Q: The target is an ATPase from Erythrobacteraceae.

Target sequence: MADYLITGCSGGGKSTLIAELADRRFRIVTEPGRRLIADGITPWDDLRGFLLAAVDTARADLEIHRSTREPVFYDRGLIDALAGLERLGSGSVMDMLGSGRPYEGLVFIAPPWPEIHATDTDRQHAFDEAVEEYRHLAKLLPALGYRPVELPRTSVAERAALVLNALGI

Starting binder: PLSSLYRFYFYQFVADVGDDDDDVYEMFKLFAKLTNAQKSEAMTKWAKYGMTSEEFRKEIEELLESNQ

Predicted structure:
């Protein structure tokens, strides 16, 4: 199996890394939530329904690539959707995931990038949200048996190199 | 907790386009003033048509003007 999850905070450079891997001709699976929104299914209409659909979409993505031998990089996925349901009070990720273990054991996490000049209290809540989501993932992933690997706060080329070197590819 | 989840999903989709954090935050403040139906309309267009940050901000502003 060669299914690799890339997750983490908004603003942590995840999307630029995904684009770089695509430019290097790796297989990429786009974010389930974005595809749902393009189809008119949004969290602002029905947050629980959106998250349930994201679970179904992420499971279908994994099934499509079940026999793929080459690396596949997932721009968020099943763990992220289940984490959203957990935050909504719909049960634990452990229970909802069950005995399956999607994705390879190494999971790449985009950290919150500290705002060096962040003295504006109006922006503090966005950073606090990013830190909270990062802390949630950082606790959740090891509890599920994954080894999180934090993406460095470096150029996109260096971040891509870190990912590929960690995977021996 | 519910409003933080809505902010989380806005940032999840919009902040990853390489925009300045200040610009994303100001855009979120405008977005937050939309009705839920307008939020869904704006985000669906953004996702479907691959809007730039400038195009998306203009869409939000137009929807806000229609509320007056």
């Amino acid at each position: 199996m060669a299914d690799y999850l890339i997750t983490g905070c908004s603003g942590g450079g995840k999307s630029t890394l995904i684009a770089e891997l695509a430019d290097r001709r790796f297989r990429i699976v786009t974010e389930p939530g974005r595809r749902l929104i393009a189809d008119g299914i949004t969290p602002w209409d029905d947050l629980r329904g959106f998250l349930l659909a994201a679970v179904d979409t992420a499971r279908a993505d994994l099934e499509i690539h079940r026999s793929t031998r080459e690396p596949v990089f997932y721009d968020r996925g099943l763990i992220d959707a289940l984490a959203g349901l957990e935050r909504l009070g719909s049960g634990s990720v452990m229970d909802m995931l069950g005995s399956g273990r999607p994705y390879e054991g190494l999971v790449f996490i985009a950290p919150p990038w500290p705002e060096i000049h962040a003295t504006d209290t109006d922006r503090q809540h966005a950073f606090d949200e990013a830190v909270e989501e990062y802390r949630h993932l950082a606790k959740l992933l090891p509890a599920l048996g994954y080894r999180p690997v934090e993406l460095p706060r470096t150029s996109v080329a260096e971040r891509a190199a870190l990912v590929l070197n960690a995977l021996g590819i | 907790p519910l409003s933080s989840l809505y902010r989380f999903y806005f940032y999840q989709f919009v902040a990853d386009v390489g925009d300045d954090d200040d610009d994303v935050y100001e855009m979120f403040k405008l977005f937050a003033k939309l009705t839920n139906a307008q939020k869904s309309e704006a985000m669906t267009k953004w996702a479907k048509y691959g809007m730039t940050s400038e195009e998306f901000r203009k869409e939000i502003e137009e929807l806000l003007e229609s509320n007056q």

A: All structures and outcomes here are computed, not measured.

Q: The first round is p.Arg7Met + p.Lys39Leu + p.Lys48Glu. Binder Arg7 touches target His125 and salt-bridges Glu129, Lys39 lies against target Trp44, and Lys48 grazes Ala38. Is this affinity-enhancing, affinity-reducing or neutral?

A: Strongly affinity-reducing, by prediction, so the starting design remains the current lead. No reliable pose emerges. Losing the salt bridge may contribute, but the replacements cannot be judged separately.

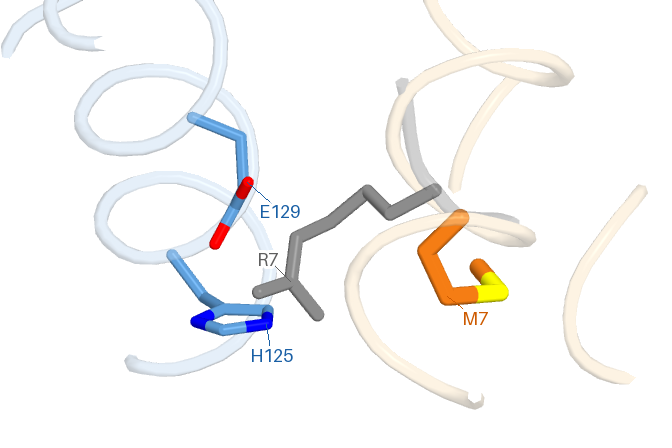
Binder p.Arg7Met beside target His125 and Glu129, with the old side chain gray, the new orange and target residues blue. In every panel, a dashed line is a polar contact in that particular model; a bond that most other predictions lack is treated as absent in the text.

Q: Next is p.Leu5Asp + p.Asp21Tyr + p.Tyr25Asp. These binder residues respectively touch target Leu47, brush Glu115, and rest on Asp122 and Arg123. How does binding shift, if at all?

A: Predicted binding shifts upward, making this the current lead. The pose moves, with Asp5 still on target Leu47. Binder Tyr21 covers target Ala126, Phe127 and Ala130 and hydrogen-bonds to Ser10's backbone, while binder Asp25 bonds to the backbone of target His125 and Ala126. An aromatic ring plausibly suits that nonpolar patch, and a short carboxylate the exposed backbone.

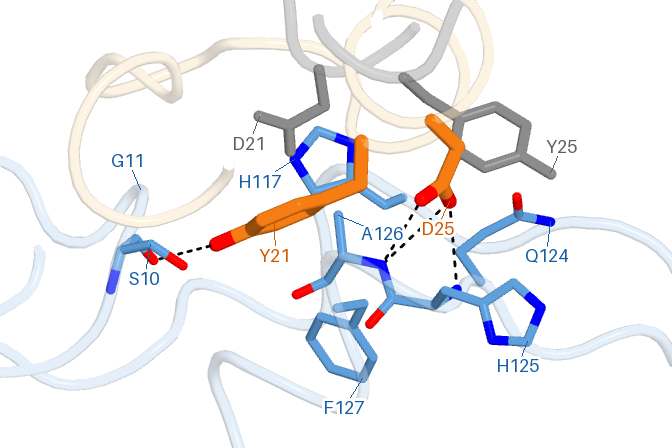
Binder p.Asp21Tyr + p.Tyr25Asp near target Ser10, His125, Ala126 and Phe127.

Q: Binder Tyr6 touches target Pro43 and Trp44, and Tyr21 covers the Phe127 patch. Is p.Tyr6Ala + p.Tyr21Asn likely to reinforce the interaction?

A: No, it is predicted to be badly undermined, so the lead stays. Ala6 keeps only target Trp44. Asn21 bonds to target Phe127's backbone but loses Ser10 and Ala130. Removing both rings probably buries less surface.

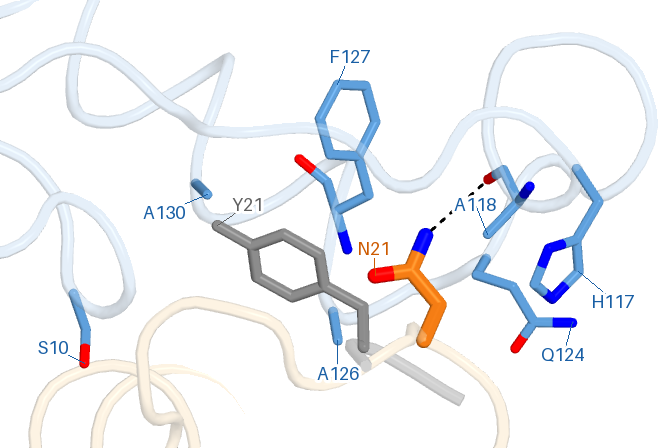
Binder p.Tyr21Asn near target Ser10, Ala126, Phe127 and Ala130.

Q: Binder Asp25 holds the target backbone, and Lys39 rests on target Trp44. How would p.Asp25Arg + p.Lys39Arg change the interaction?

A: It is expected to weaken it, and neither is kept. Both arginines only skim the target. Arginine cannot accept hydrogen bonds from backbone amides as aspartate can, which may explain the lost bonds.

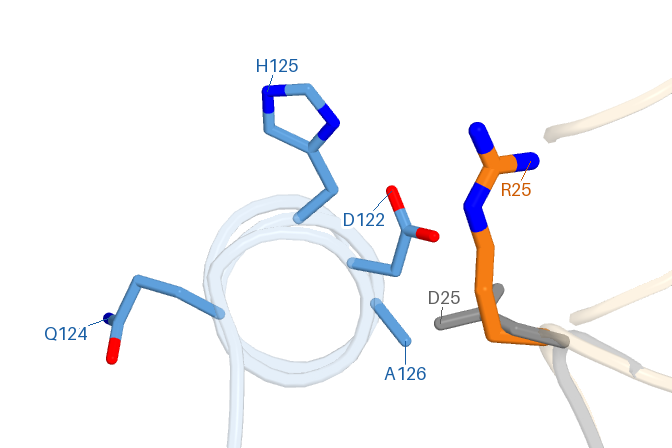
Binder p.Asp25Arg near target Asp122, His125 and Ala126.

Q: Binder Asp5 touches target Leu47, Asp25 the backbone around His125, and Phe31 the Trp44 ring. Is binding preserved, improved or reduced following p.Asp5Glu + p.Asp25Gly + p.Phe31Leu?

A: Greatly reduced in the model, leaving the lead unchanged. The binder repositions. Glu5 retains target Leu47, but Gly25 loses the backbone bonds and Leu31 has no lasting contact, perhaps loosening two anchors together.

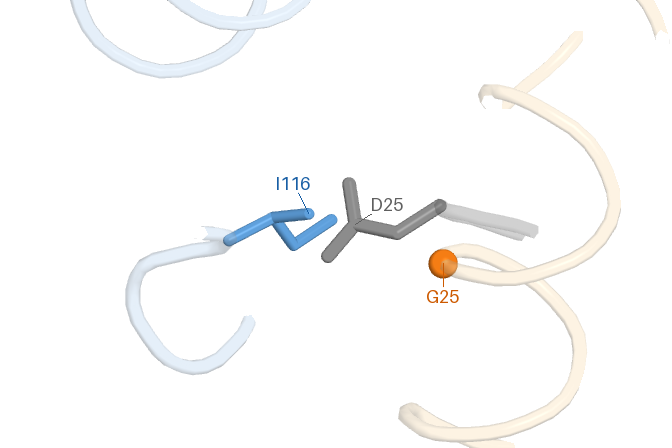
Binder p.Asp25Gly near target Ile116, with the old binder superimposed on the new pose.

Q: How would you classify p.Tyr6Ser + p.Phe13Tyr + p.Lys48Arg? Binder Tyr6 touches target Pro43 and Trp44, Phe13 sits among Glu31, Gly33, Ile37 and Phe50, and Lys48 meets Ala38.

A: Affinity-enhancing, as computed, and it becomes the current lead. Ser6 hydrogen-bonds to target Trp44, Tyr13 keeps the same neighbours, and Arg48 bonds to target Ala38's backbone. Binder Asp5 also salt-bridges target Arg87. The added polar contacts may outweigh the lost ring.

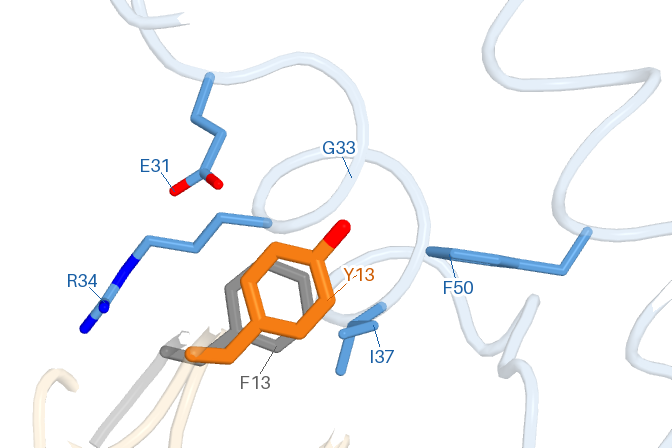
Binder p.Phe13Tyr among target Glu31, Gly33, Arg34, Ile37 and Phe50.

Q: Binder Phe8 lies against target Arg87 and Glu133, Asp25 bonds to His125 and Ala126, and Lys39 touches Trp44. Which way does p.Phe8Leu + p.Asp25Val + p.Lys39Arg shift binding?

A: Sharply downward in the prediction, so the lead stands. Leu8 keeps only target Arg87, Val25 moves to Asp122 and Arg123, and Arg39 scarcely reaches Trp44. Valine's inability to make side-chain hydrogen bonds probably contributes.

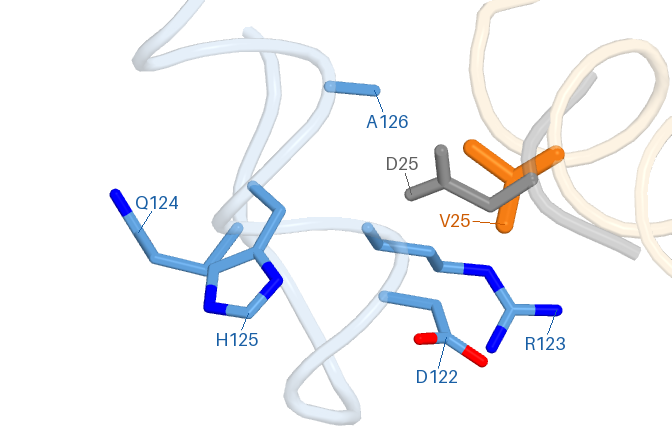
Binder p.Asp25Val beside target Asp122, Arg123, His125 and Ala126.

Q: Binder Trp46 leans on target Arg34, while Ser53 has no stable contact. Would p.Trp46Phe + p.Ser53Gly reinforce the interaction?

A: Yes, it is modelled as reinforced, and this is now the current lead. Phe46 only brushes target Arg34 and Gly53 remains clear, so their own contacts don't explain it. Gains appear elsewhere: binder Tyr9 meets target Phe50, and binder Tyr13 meets target Arg34.

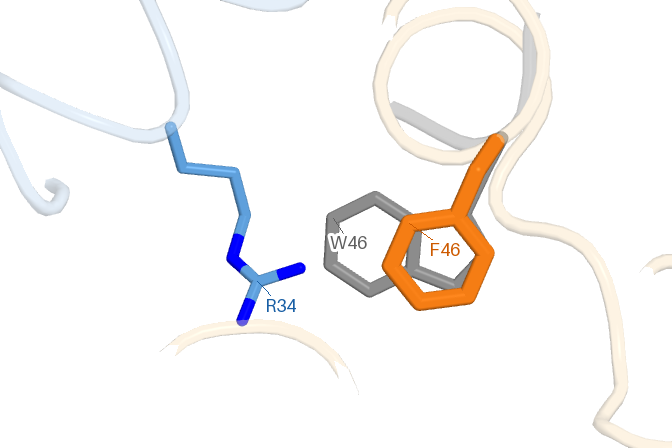
Binder p.Trp46Phe beside target Arg34.

Q: Binder Tyr13 nestles between target Ile37 and Phe50, beside Glu31, and Lys39 touches Trp44. What would p.Tyr13Glu + p.Lys39Ile do to the interaction?

A: It is predicted to weaken it severely, with no credible pose, and both are dropped. A carboxylate probably fits poorly among nonpolar residues and next to another acid.

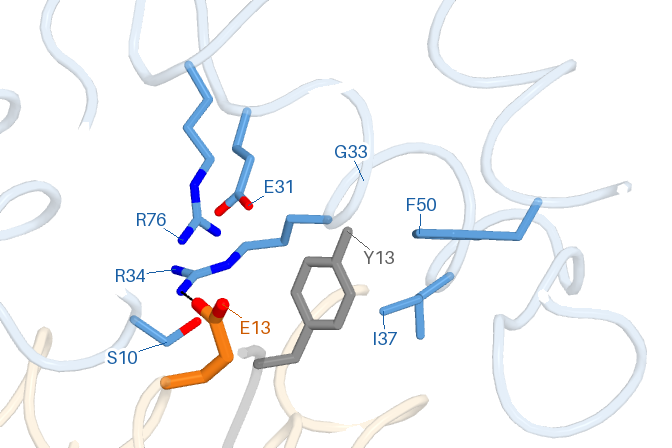
Binder p.Tyr13Glu near target Glu31, Ile37 and Phe50.

Q: Binder Ser4 grazes target Arg87, Tyr9 contacts Pro43, Trp44, Leu47, Phe50 and Leu51, and Asp16 hydrogen-bonds to Gly11 and Ser15. Does p.Ser4Arg + p.Tyr9His + p.Asp16Glu preserve, improve or reduce binding?

A: Expected binding is heavily reduced, and the lead stays. No dependable pose shows why. Histidine may be too polar for that hydrophobic pocket, or glutamate too long for those bonds.

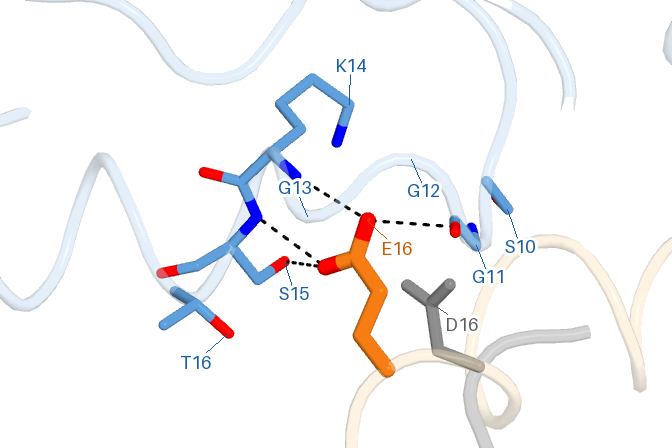
Binder p.Asp16Glu beside target Gly11 and Ser15.

Q: Classify p.Tyr11Asn + p.Gln12Tyr + p.Ala15Gly. Binder Tyr11 covers target His125, Ala126 and Glu129, Gln12 touches Arg76 and bonds to Ser10 and Glu133, and Ala15 meets Ser10.

A: Markedly affinity-reducing, by prediction, so none carries forward. Asn11, Tyr12 and Gly15 bond to target Ser10, Arg76 and Gly11 respectively. However, the pose moves and binder Ser6 and Tyr9 lose target Trp44, which may cost more than the new bonds supply.

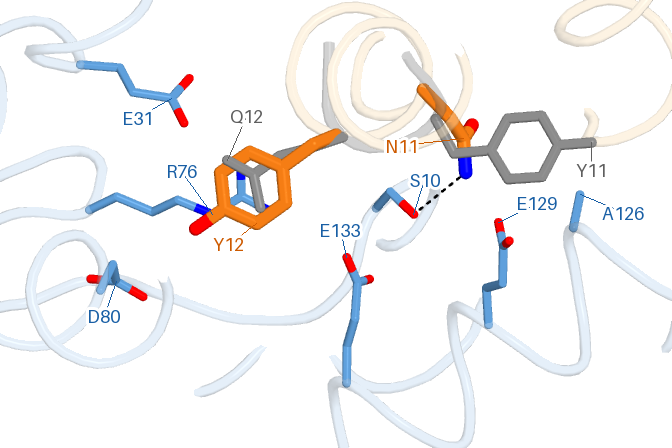
Binder p.Gln12Tyr + p.Tyr11Asn near target Ser10, Arg76, Glu129 and Glu133.

Q: Binder Gln12 touches target Ser10, Arg76 and Glu133, Asp20 skims His117, and Gly50 has no lasting contact. Does p.Gln12Met + p.Asp20Ser + p.Gly50Asp shift binding?

A: Computed binding shifts upward, giving a new current lead. Met12 keeps target Ser10 and Arg76 but loses the Glu133 bond, and Ser20 grazes Glu115. Asp50 salt-bridges target Arg34, and binder Tyr21 bonds to target Trp113's backbone. The new charge pair is a plausible contributor, though untested alone.

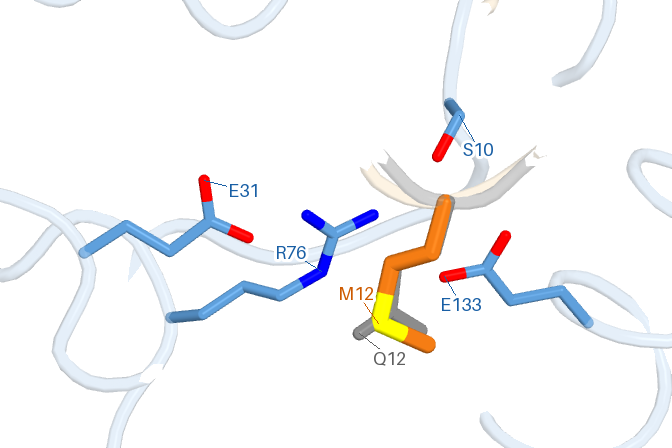
Binder p.Gln12Met among target Ser10, Glu31, Arg76 and Glu133.

Q: Binder Tyr11 covers target His125, Ala126 and Glu129, Tyr21 spans Trp113, Glu115, Ala126 and Phe127, and Asp25 holds the nearby backbone. Is reinforcement likely from p.Tyr11Asn + p.Tyr21Ala + p.Asp25Glu?

A: No, the interaction is predicted to be deeply undermined, and the lead remains. The pose changes, Asn11 and Ala21 hardly reach the target, and Glu25 loses steady contact. This patch seems to need the rings, and charge alone may not replace aspartate's geometry.

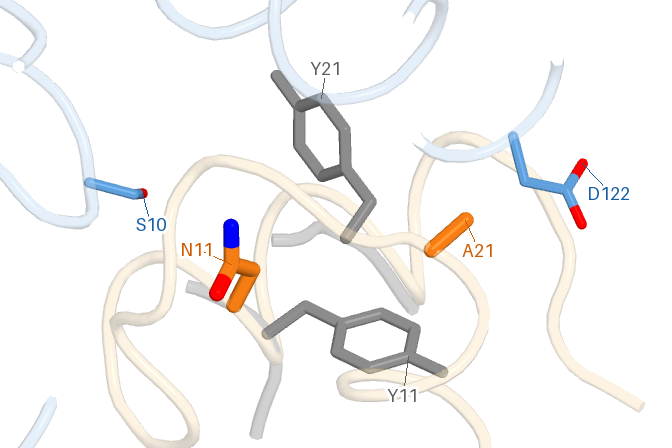
Binder p.Tyr21Ala + p.Tyr11Asn near target Ser10 and Asp122, with the old binder superimposed on the new pose.

Q: Binder Ser4 brushes target Arg87, Tyr9 fills the pocket around Phe50, and Phe46 now rests on Arg34. How would p.Ser4Ala + p.Tyr9Trp + p.Phe46His change things?

A: It would weaken modelled binding considerably, so the lead holds. Ala4 gains target Trp44, but Trp9 keeps only Leu47 and Leu51, and His46 just skims Arg34. Tryptophan may be too bulky for the pocket.

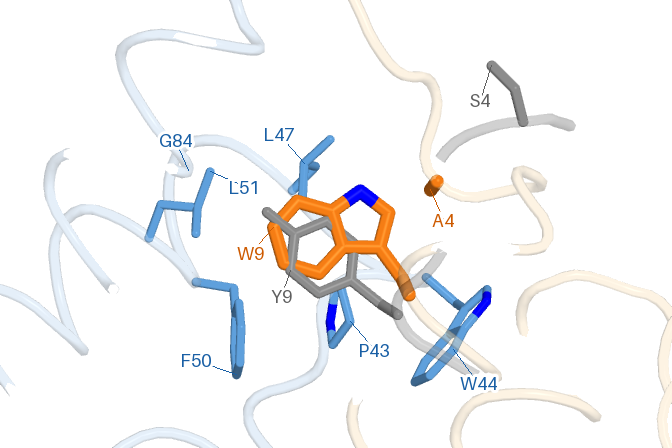
Binder p.Tyr9Trp + p.Ser4Ala near target Trp44, Leu47, Phe50 and Leu51.

Q: Binder Phe8 rests on target Arg87, and Arg48 bonds to Ala38's backbone. Is binding preserved, improved or reduced following p.Phe8Glu + p.Arg48Gln?

A: Greatly reduced, as predicted, and neither is adopted. Gln48 keeps the bond, but Glu8 hardly meets target Arg87, and binder Asp5 loses its salt bridge there. That points tentatively to the missing ring.

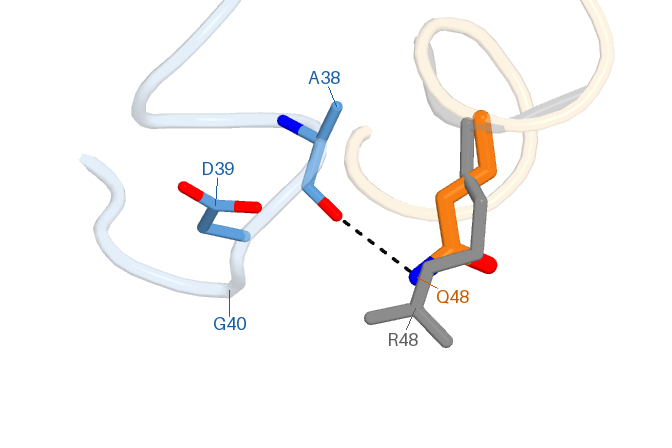
Binder p.Arg48Gln beside target Ala38, Asp39 and Gly40.

Q: Binder Pro1 touches target Trp44 and Leu47, Tyr13 sits between Ile37 and Phe50, and Asp25 bonds to His125 and Ala126. How does p.Pro1Val + p.Tyr13Phe + p.Asp25Tyr classify?

A: Strongly affinity-reducing in the prediction, with no trustworthy pose, so the lead stays. The starting binder has a pose with both Phe13 and Tyr25, so their effect may depend on the intervening replacements, or Val1 may be responsible.

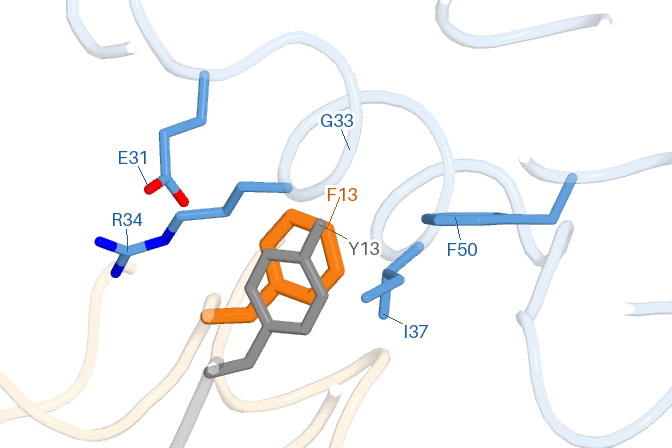
Binder p.Tyr13Phe among target Glu31, Arg34, Ile37 and Phe50.

Q: Which design is best overall?

A: The current lead, with a confidently modelled interface and far better predicted binding than the start. It carries p.Leu5Asp + p.Tyr6Ser + p.Gln12Met + p.Phe13Tyr + p.Asp20Ser + p.Asp21Tyr + p.Tyr25Asp + p.Trp46Phe + p.Lys48Arg + p.Gly50Asp + p.Ser53Gly.

Final binder: PLSSDSRFYFYMYVADVGDSYDDVDEMFKLFAKLTNAQKSEAMTKFARYDMTGEEFRKEIEELLESNQ

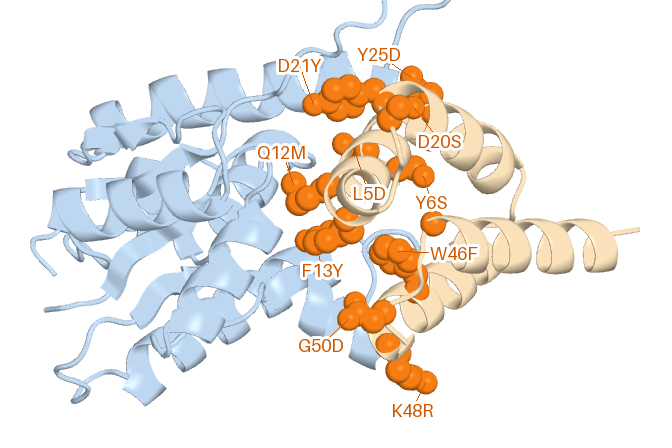
The final complex, with the target pale blue, the binder pale orange and side chains differing from the start as orange spheres.

Q: What does this target want from a binder?

A: The predictions favor aromatic rings on the binder: Tyr9 in the target's Leu47 and Phe50 pocket, Tyr13 beside Ile37, Tyr11 and Tyr21 around Ala126, and Phe8 against Arg87. They favor short acids, binder Asp16 and Asp25, at the target backbone of Gly11, His125 and Ala126. Binder Asp5, Arg7 and Asp50 complement target Arg87, Glu129 and Arg34, while binder Ser6, Phe31 and Lys39 engage target Trp44.

They disfavor shrinking those rings or making them acidic, enlarging Tyr9, and replacing Asp25 or Lys39. Because every round combines replacements, each single-position preference remains an inference.